Designing a nanobody against a RelE/ParE family toxin

A helical surface that mixes exposed leucines with charges of both signs poses a chemical problem: a binder must cover the nonpolar patches without stranding the charged groups beside them. Here that surface belonged to a type II toxin-antitoxin system RelE/ParE family toxin from an Omnitrophica bacterium. All structures and outcomes below were predicted by a model, and none was measured.

Target sequence: MRVVKRPLARLDTLEIYAYLAEESEMAADRFLENLDKSYNRLLEFPLIGHEASLPFPEYAGLRVWHVPEFEDYLVFYIPHDEEIEVFRVLHGMRDIGSLF

Starting nanobody: QVQLQESGGGLVQAGGSLRLSCAASGNVSSLDVDGWYRQAPGKEREFVAGIADVVTRYADSVKGRFTISRDNAKNTVYLQMNSLKPEDTAVYYCAAMGRVRNGVYWGQGTQVTVSS

Computed backbone of the complex, before any changes:
Amino acid sequence: MRVVKRPLARLDTLEIYAYLAEESEMAADRFLENLDKSYNRLLEFPLIGHEASLPFPEYAGLRVWHVPEFEDYLVFYIPHDEEIEVFRVLHGMRDIGSLF
Amino acid sequence: QVQLQESGGGLVQAGGSLRLSCAASGNVSSLDVDGWYRQAPGKEREFVAGIADVVTRYADSVKGRFTISRDNAKNTVYLQMNSLKPEDTAVYYCAAMGRVRNGVYWGQGTQVTVSS
């Protein structure tokens, strides 16, 4: 079982890192570490995130996981038989529906 | 283990164009995402453009004027800057993030100065 990150999720991650690094490179590095740990946790327990209530059929099965220590940052993913597909990594105070 | 080097900065009149390059060396096969950032004197560093595979993203202030692209054969990312404004004056940095190790690499920066 593996993690597959969509291009937008990879772009999201660089942008979050750069944003956090303006305040603290240590915090930005911790974010990347905790994000990686989150991916490992999702591989172990694919259904541990809560279901997202997005109104679009193409997002059926989409789940949300909060990044530990960075709880305002959300991992949007779909678990599949052989992989976890990561769609986005977003700050939770945004209008999530408009970003999909 | 990855080094990024920007080039192409300089002085240009408003309305002009510049093309920045960011050449990557070292363990370049590990890189996954590339971006351009800029910092003007007295301001925080801000996002300009990013690319992952064929997907691109731009800051609102540069949409329609700047284009990011990548030449995988040369391991080089470009920023084509058209219709430059004095507000674009800044040090421009390229950034890259690794696929295997979640680390971010930064270039040394290149100065872009747009005169009115």
């Amino acid at each position: 079982m593996r993690v597959v990150k969509r291009p937008l999720a990879r772009l999201d991650t660089l942008e979050i890192y750069a944003y956090l690094a303006e305040e603290s490179e240590m915090a930005a590095d911790r974010f990347l570490e905790n994000l990686d740990k989150s991916y490992n946790r999702l591989l172990e327990f694919p259904l541990i995130g809560h279901e997202a209530s997005l109104p679009f059929p193409e997002y059926a099965g989409l789940r949300v996981w909060h990044v530990p220590e960075f709880e305002d940052y959300l991992v949007f993913y779909i678990p599949h038989d052989e992989e976890i597909e990561v769609f986005r990594v977003l700050h939770g105070m945004r209008d999530i529906g408009s970003l999909f | 283990q990855v080094q990024l080097q920007e080039s192409g900065g300089g002085l240009v009149q408003a309305g002009g164009s510049l093309r920045l390059s960011c050449a990557a060396s070292g363990n370049v096969s590990s890189l996954d995402v590339d971006g351009w950032y800029r910092q003007a004197p007295g301001k925080e560093r801000e996002f300009v453009a990013g690319i992952a595979d064929v997907v691109t993203r731009y800051a609102d202030s540069v949409k329609g004027r700047f284009t990011i692209s990548r030449d995988n054969a040369k391991n080089t990312v470009y920023l084509q800057m058209n219709s430059l404004k004095p507000e674009d004056t800044a040090v421009y940095y390229c950034a890259a993030m690794g696929r295997v190790r979640n680390g971010v690499y930064w270039g040394q920066g290149t100065q872009v100065t747009v005169s009115s």

Numbering is sequential along each chain, rather than by an antibody scheme. Replacements were always in the binder, and each variant was compared with the baseline, the best design up to that point.

1. V55L lengthened a CDR2 valine that rested on target Pro7 and Leu8. The replacement was predicted to impair binding. Leucine kept those partners and reached target Leu11, while binder Arg45 stopped packing against target Glu22. The longer chain may have shifted the fit.

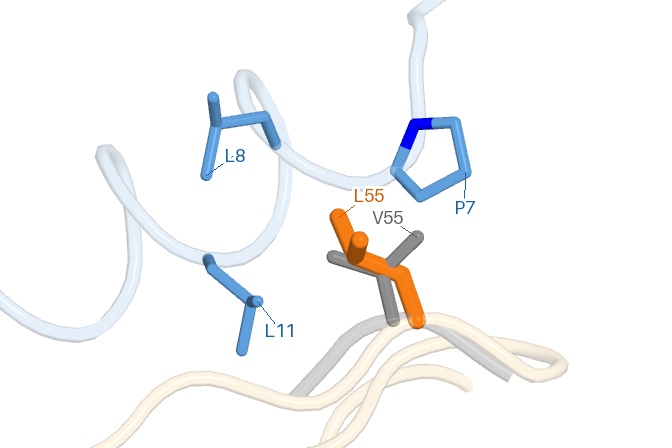
V55L beside target Pro7, Leu8 and Leu11, with the old side chain gray, the new one orange and target residues blue. Each close-up shows one of several predicted models, with close polar atoms joined by dashes; some don't hold up in repeat predictions, and the text doesn't count them.

2. V104I changed a CDR3 valine lying against target Leu14 and Tyr17. Predicted binding was essentially unchanged, and the baseline stayed. Isoleucine touched the same residues, probably because it preserves valine's branching near the backbone.

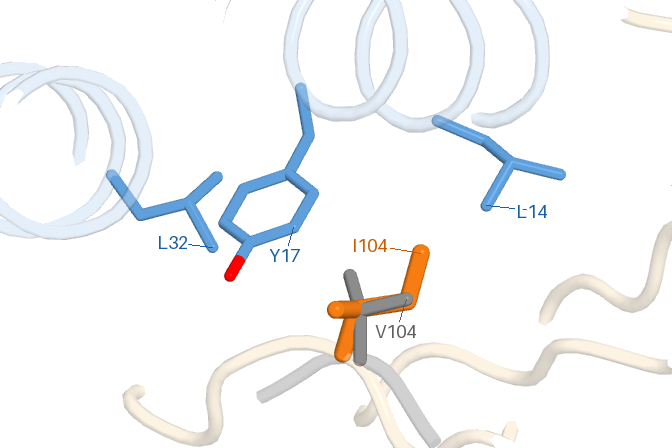
V104I with target Leu14, Tyr17 and Leu32.

3. G50W put tryptophan in CDR2, where glycine had only grazed target Leu11. This was predicted to impair binding severely. The ring lay against target Leu11, Leu14 and Glu15, but binder Val33 lost Leu11, and binder Arg45 lost its salt bridge to target Glu22. The added bulk probably pushed neighbors out of place.

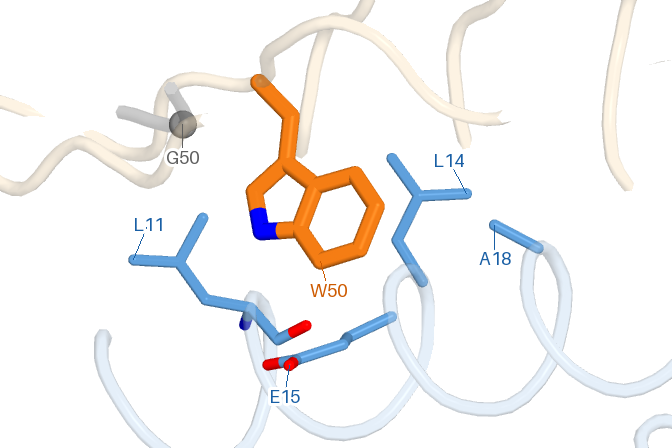
G50W with target Leu11, Leu14, Glu15 and Ala18.

4. V104L returned to the valine on target Leu14 and Tyr17. The model predicted impaired binding. Leucine held Tyr17 but traded Leu14 for target Leu32, and the contacts of binder Val33 with target Leu11 and binder Arg45 with target Glu22 disappeared. In this setting, its different branching seemed to unsettle the packing.

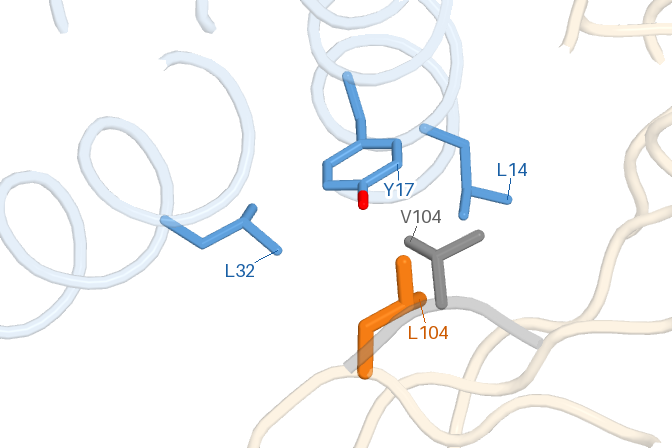
V104L with target Leu14, Tyr17 and Leu32.

5. R57Y removed a CDR2 arginine that packed against target Leu11 and Glu15 and formed salt bridges with Asp12 and Glu15, although it lay near the like charge of target Arg88. Binding was predicted to be greatly impaired. Tyrosine packed only on target Leu8, suggesting that pairing with the acids mattered more than escaping Arg88.

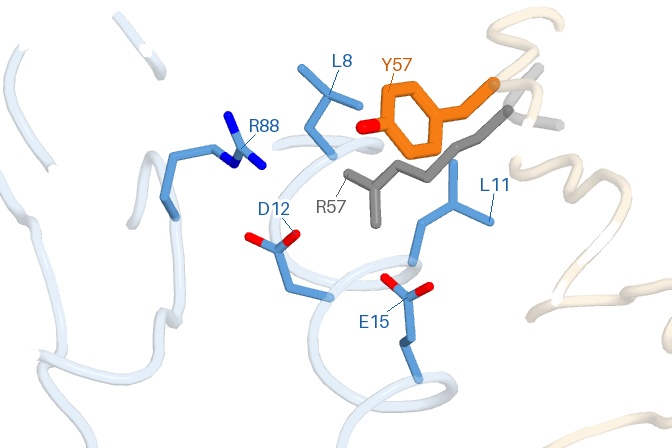
R57Y with target Leu8, Leu11, Asp12, Glu15 and Arg88.

6. G35Y, I51Y and N102H came together. Binder Gly35 had brushed target Leu14, Ile51 had brushed target Leu11, and Asn102 had no steady partner. The combination was predicted to impair binding sharply. Tyr35 met target Leu14 and Glu15, Tyr51 remained marginal, and His102 touched target Leu32 and hydrogen-bonded to Asp36. Binder Arg57 stopped packing on Glu15, and the Arg45 salt bridge broke. Crowding was plausible, but no single replacement could be blamed.

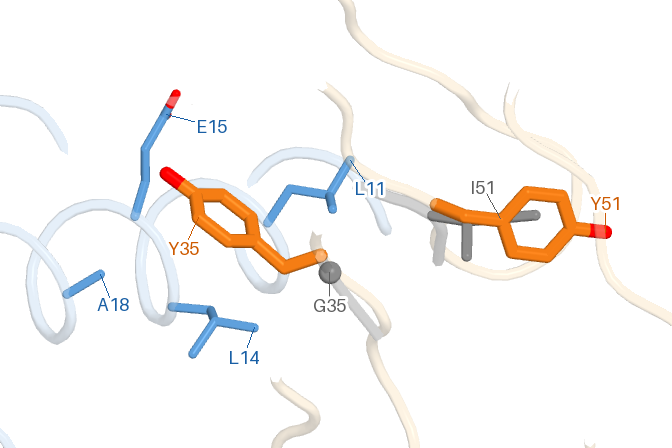
G35Y and I51Y with target Leu11, Leu14, Glu15 and Ala18.

7. I51L rearranged a CDR2 side chain that scarcely reached target Leu11. It was predicted to leave binding about the same and was not kept. Leucine made equally faint contact, as might be expected of an isomer at a marginal position.

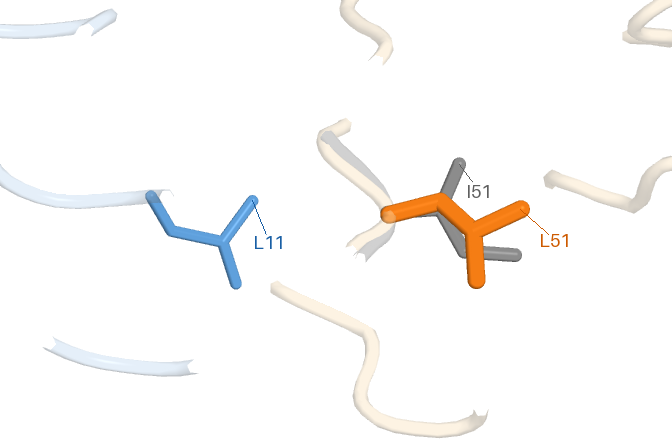
I51L with target Leu11.

8. D32E, G50M and R57Y altered the CDR1 aspartate paired with target Arg10, the glycine near target Leu11 and the arginine bridging target Asp12 and Glu15. Together they were predicted to impair binding, though less than R57Y alone. Glu32 still touched Arg10 but formed its salt bridge with target Lys5, Met50 covered target Leu11 and Leu14, and Tyr57 only skimmed Leu11. The added contacts may have partly offset the missing arginine.

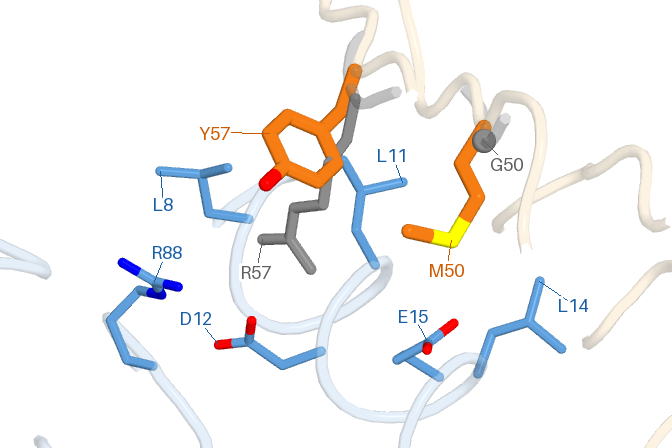
R57Y and G50M with target Leu8, Leu11, Asp12, Leu14, Glu15 and Arg88.

9. D32H, V33N and R57E replaced the partner of target Arg10, a valine resting on target Arg10, Leu11 and Leu14, and the partner of target Asp12 and Glu15. A severe impairment of binding was predicted. The model could not place this binder reliably, so new contacts were unknown. An acid facing acids and a polar amide facing leucines were both plausible liabilities.

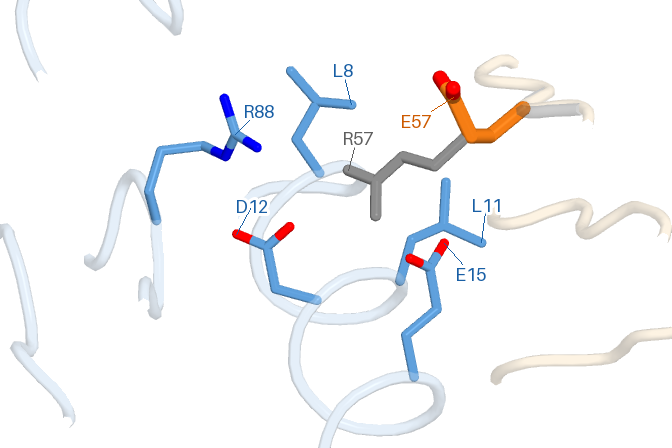
R57E laid onto the earlier design's pose, with target Leu8, Leu11, Asp12, Glu15 and Arg88.

10. V55G removed the side chain that covered target Pro7 and Leu8. This was predicted to impair binding greatly. Glycine made only glancing contact with target Pro7 and Leu11. Since leucine had also fared worse, the position seemed to suit a nonpolar group of valine's size.

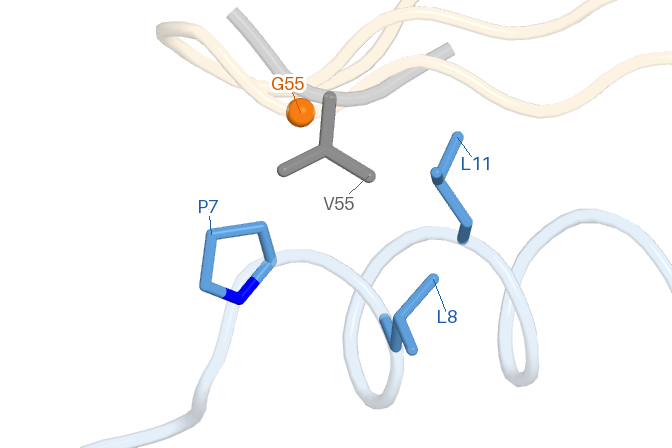
V55G with target Pro7, Leu8 and Leu11.

11. R57L put leucine in place of the arginine spanning target Leu11, Asp12 and Glu15. Impaired binding was the prediction. Leucine barely reached Leu11 and Glu15 and could form no salt bridge, which again pointed to the value of a long, positive side chain.

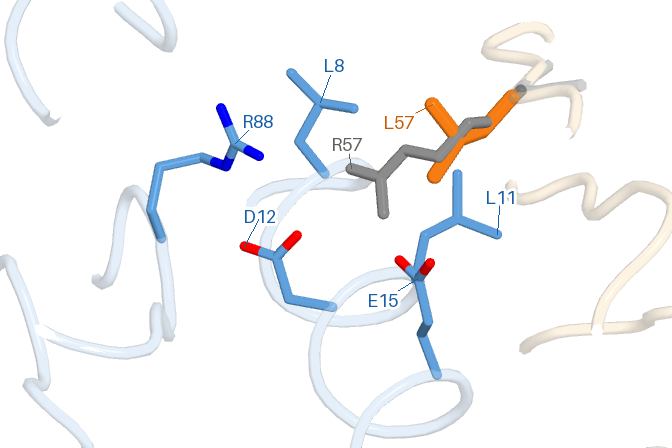
R57L with target Leu8, Leu11, Asp12, Glu15 and Arg88.

12. D32L, G50V and D53E changed the aspartates flanking target Arg10 and the glycine near target Leu11. The set was predicted to impair binding drastically. No dependable arrangement of the complex emerged. Lost charge at 32, bulk at 50 or extra length at 53 could each have contributed.

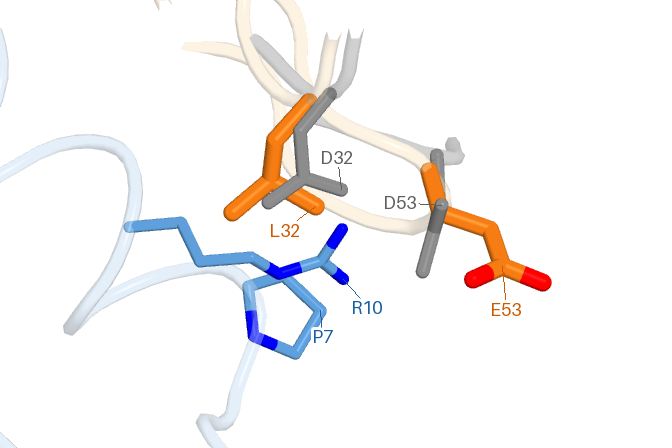
D32L and D53E laid onto the earlier design's pose, with target Pro7 and Arg10.

13. R101P replaced a CDR3 arginine that had no consistent contact with the target. It was predicted to improve binding and became the baseline. Proline packed against target Leu32, and binder Asp32 gained a backbone hydrogen bond with target Arg10, although binder Arg45 stopped packing on target Glu22. The ring probably supplied a nonpolar contact while stiffening the loop.

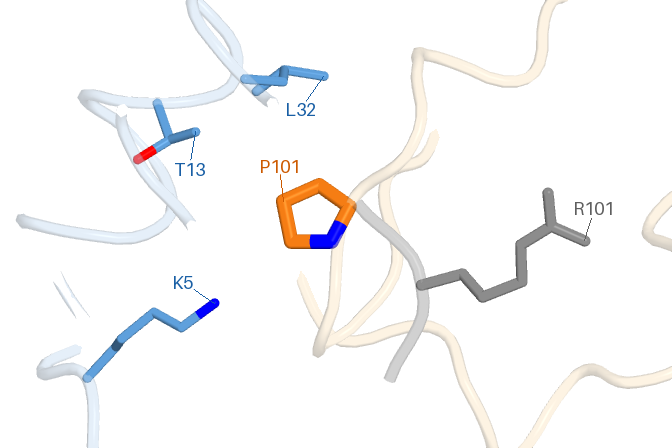
R101P with target Lys5, Thr13 and Leu32, the old binder laid onto the new pose.

14. D53T removed a CDR2 acid that, in this baseline, touched target Pro7 and formed a salt bridge with Arg10. The model predicted a large impairment of binding. Threonine offered Arg10 only a hydrogen bond, and binder Asp32 lost its backbone hydrogen bond there. A neutral hydroxyl was apparently a poor substitute for the charge.

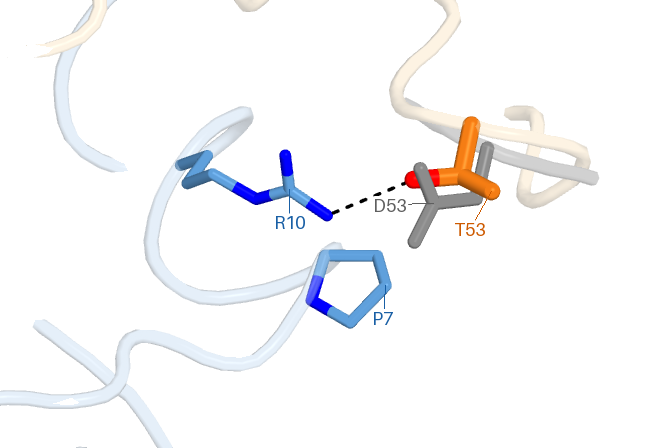
D53T with target Pro7 and Arg10.

15. A95G trimmed an alanine at the start of CDR3 that lightly touched target Leu14. Binding was predicted to be impaired. Glycine had no steady partner. So faint a lost contact hardly explained the result, and a looser backbone may have contributed.

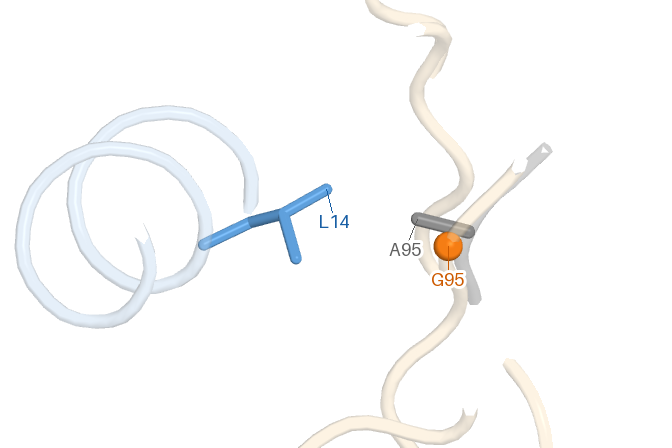
A95G with target Leu14.

16. D34Y, N102T and V104L were combined. Binder Asp34 had grazed target Leu11 and Leu14, Asn102 had grazed target Leu32, and Val104 had packed on target Leu14 and Tyr17. This variant was predicted to improve binding, and all three replacements entered the baseline. Tyr34 stayed marginal, Thr102 brushed target Asp29 and Leu32, and Leu104 kept Leu14 and Tyr17 while adding target Ala18. V104L alone had fared worse before Pro101 was present, so its fit probably depended on its surroundings, and no one replacement could take the credit.

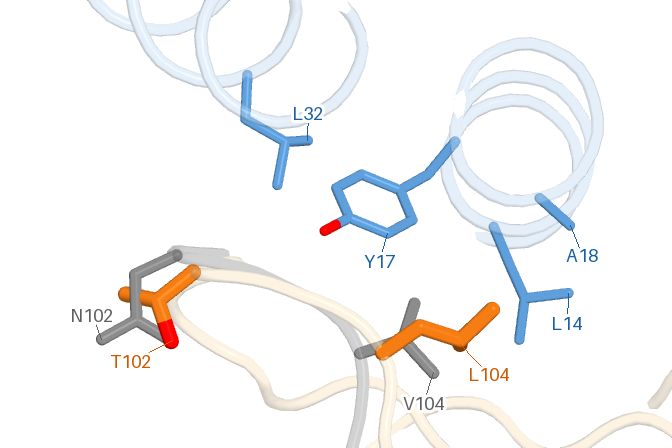
V104L and N102T with target Leu14, Tyr17, Ala18 and Leu32.

17. Y34I, R57H and M97Y followed. Binder Tyr34 had skimmed target Leu11 and Leu14, and Met97 had lain against target Thr13, Leu14, Tyr17 and Leu32. Arg57 had bridged target Asp12 and Glu15 and hydrogen-bonded to the backbone of target Leu8. The changes were predicted to impair binding heavily. Placement of the binder became uncertain. A short, mostly neutral histidine at 57 or a rigid ring at 97 might have been responsible.

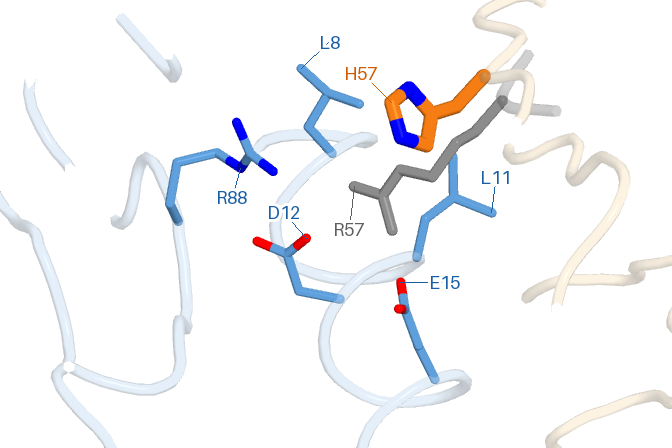
R57H with target Leu8, Leu11, Asp12, Glu15 and Arg88.

18. G35S added a small side chain in CDR1, where glycine just reached target Leu14. Predicted binding hardly changed, so the baseline stayed. Serine packed against Leu14, suggesting room for a small group but little benefit from it.

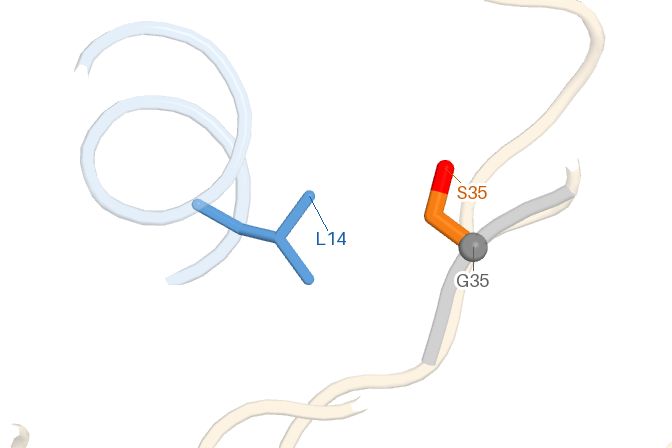
G35S with target Leu14.

The best design was variant 16, carrying D34Y, R101P, N102T and V104L. It was predicted to bind better than the starting nanobody, and its interface was modelled with confidence.

Final sequence: QVQLQESGGGLVQAGGSLRLSCAASGNVSSLDVYGWYRQAPGKEREFVAGIADVVTRYADSVKGRFTISRDNAKNTVYLQMNSLKPEDTAVYYCAAMGRVPTGLYWGQGTQVTVSS

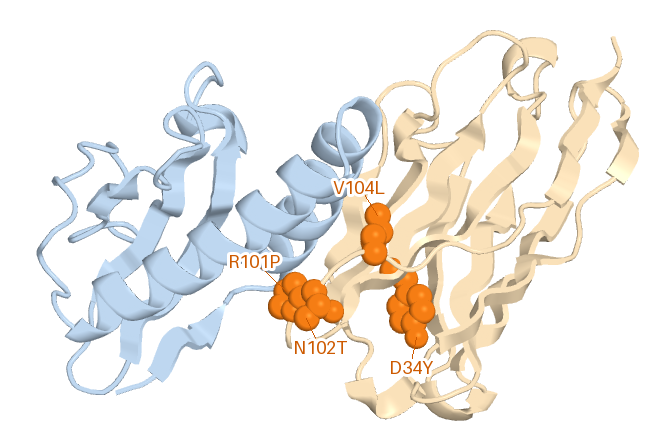
The final complex, with the target pale blue, the binder pale orange and the side chains that differ from the start as orange spheres.

The predictions favored a binder that matched the target's charges and covered its nonpolar residues with closely fitting side chains. Target Arg10 was met by binder Asp32 and Asp53, with the clearest evidence for an acid at 53. Target Asp12 and Glu15 called for arginine at 57, and every variant without it fared worse. Between these charges, binder Val55 suited target Pro7 and Leu8, while Val33 covered target Leu11 and Leu14. Binder Met97, Pro101 and Leu104 extended the nonpolar cover across target Tyr17, Ala18 and Leu32, although leucine at 104 was favored only alongside other changes. The predictions argued against neutralizing binder position 53 or 57, putting tryptophan at 50, lengthening Val55, or reducing 55 or 95 to glycine. Added contacts often brought no predicted gain, particularly when established ones were displaced.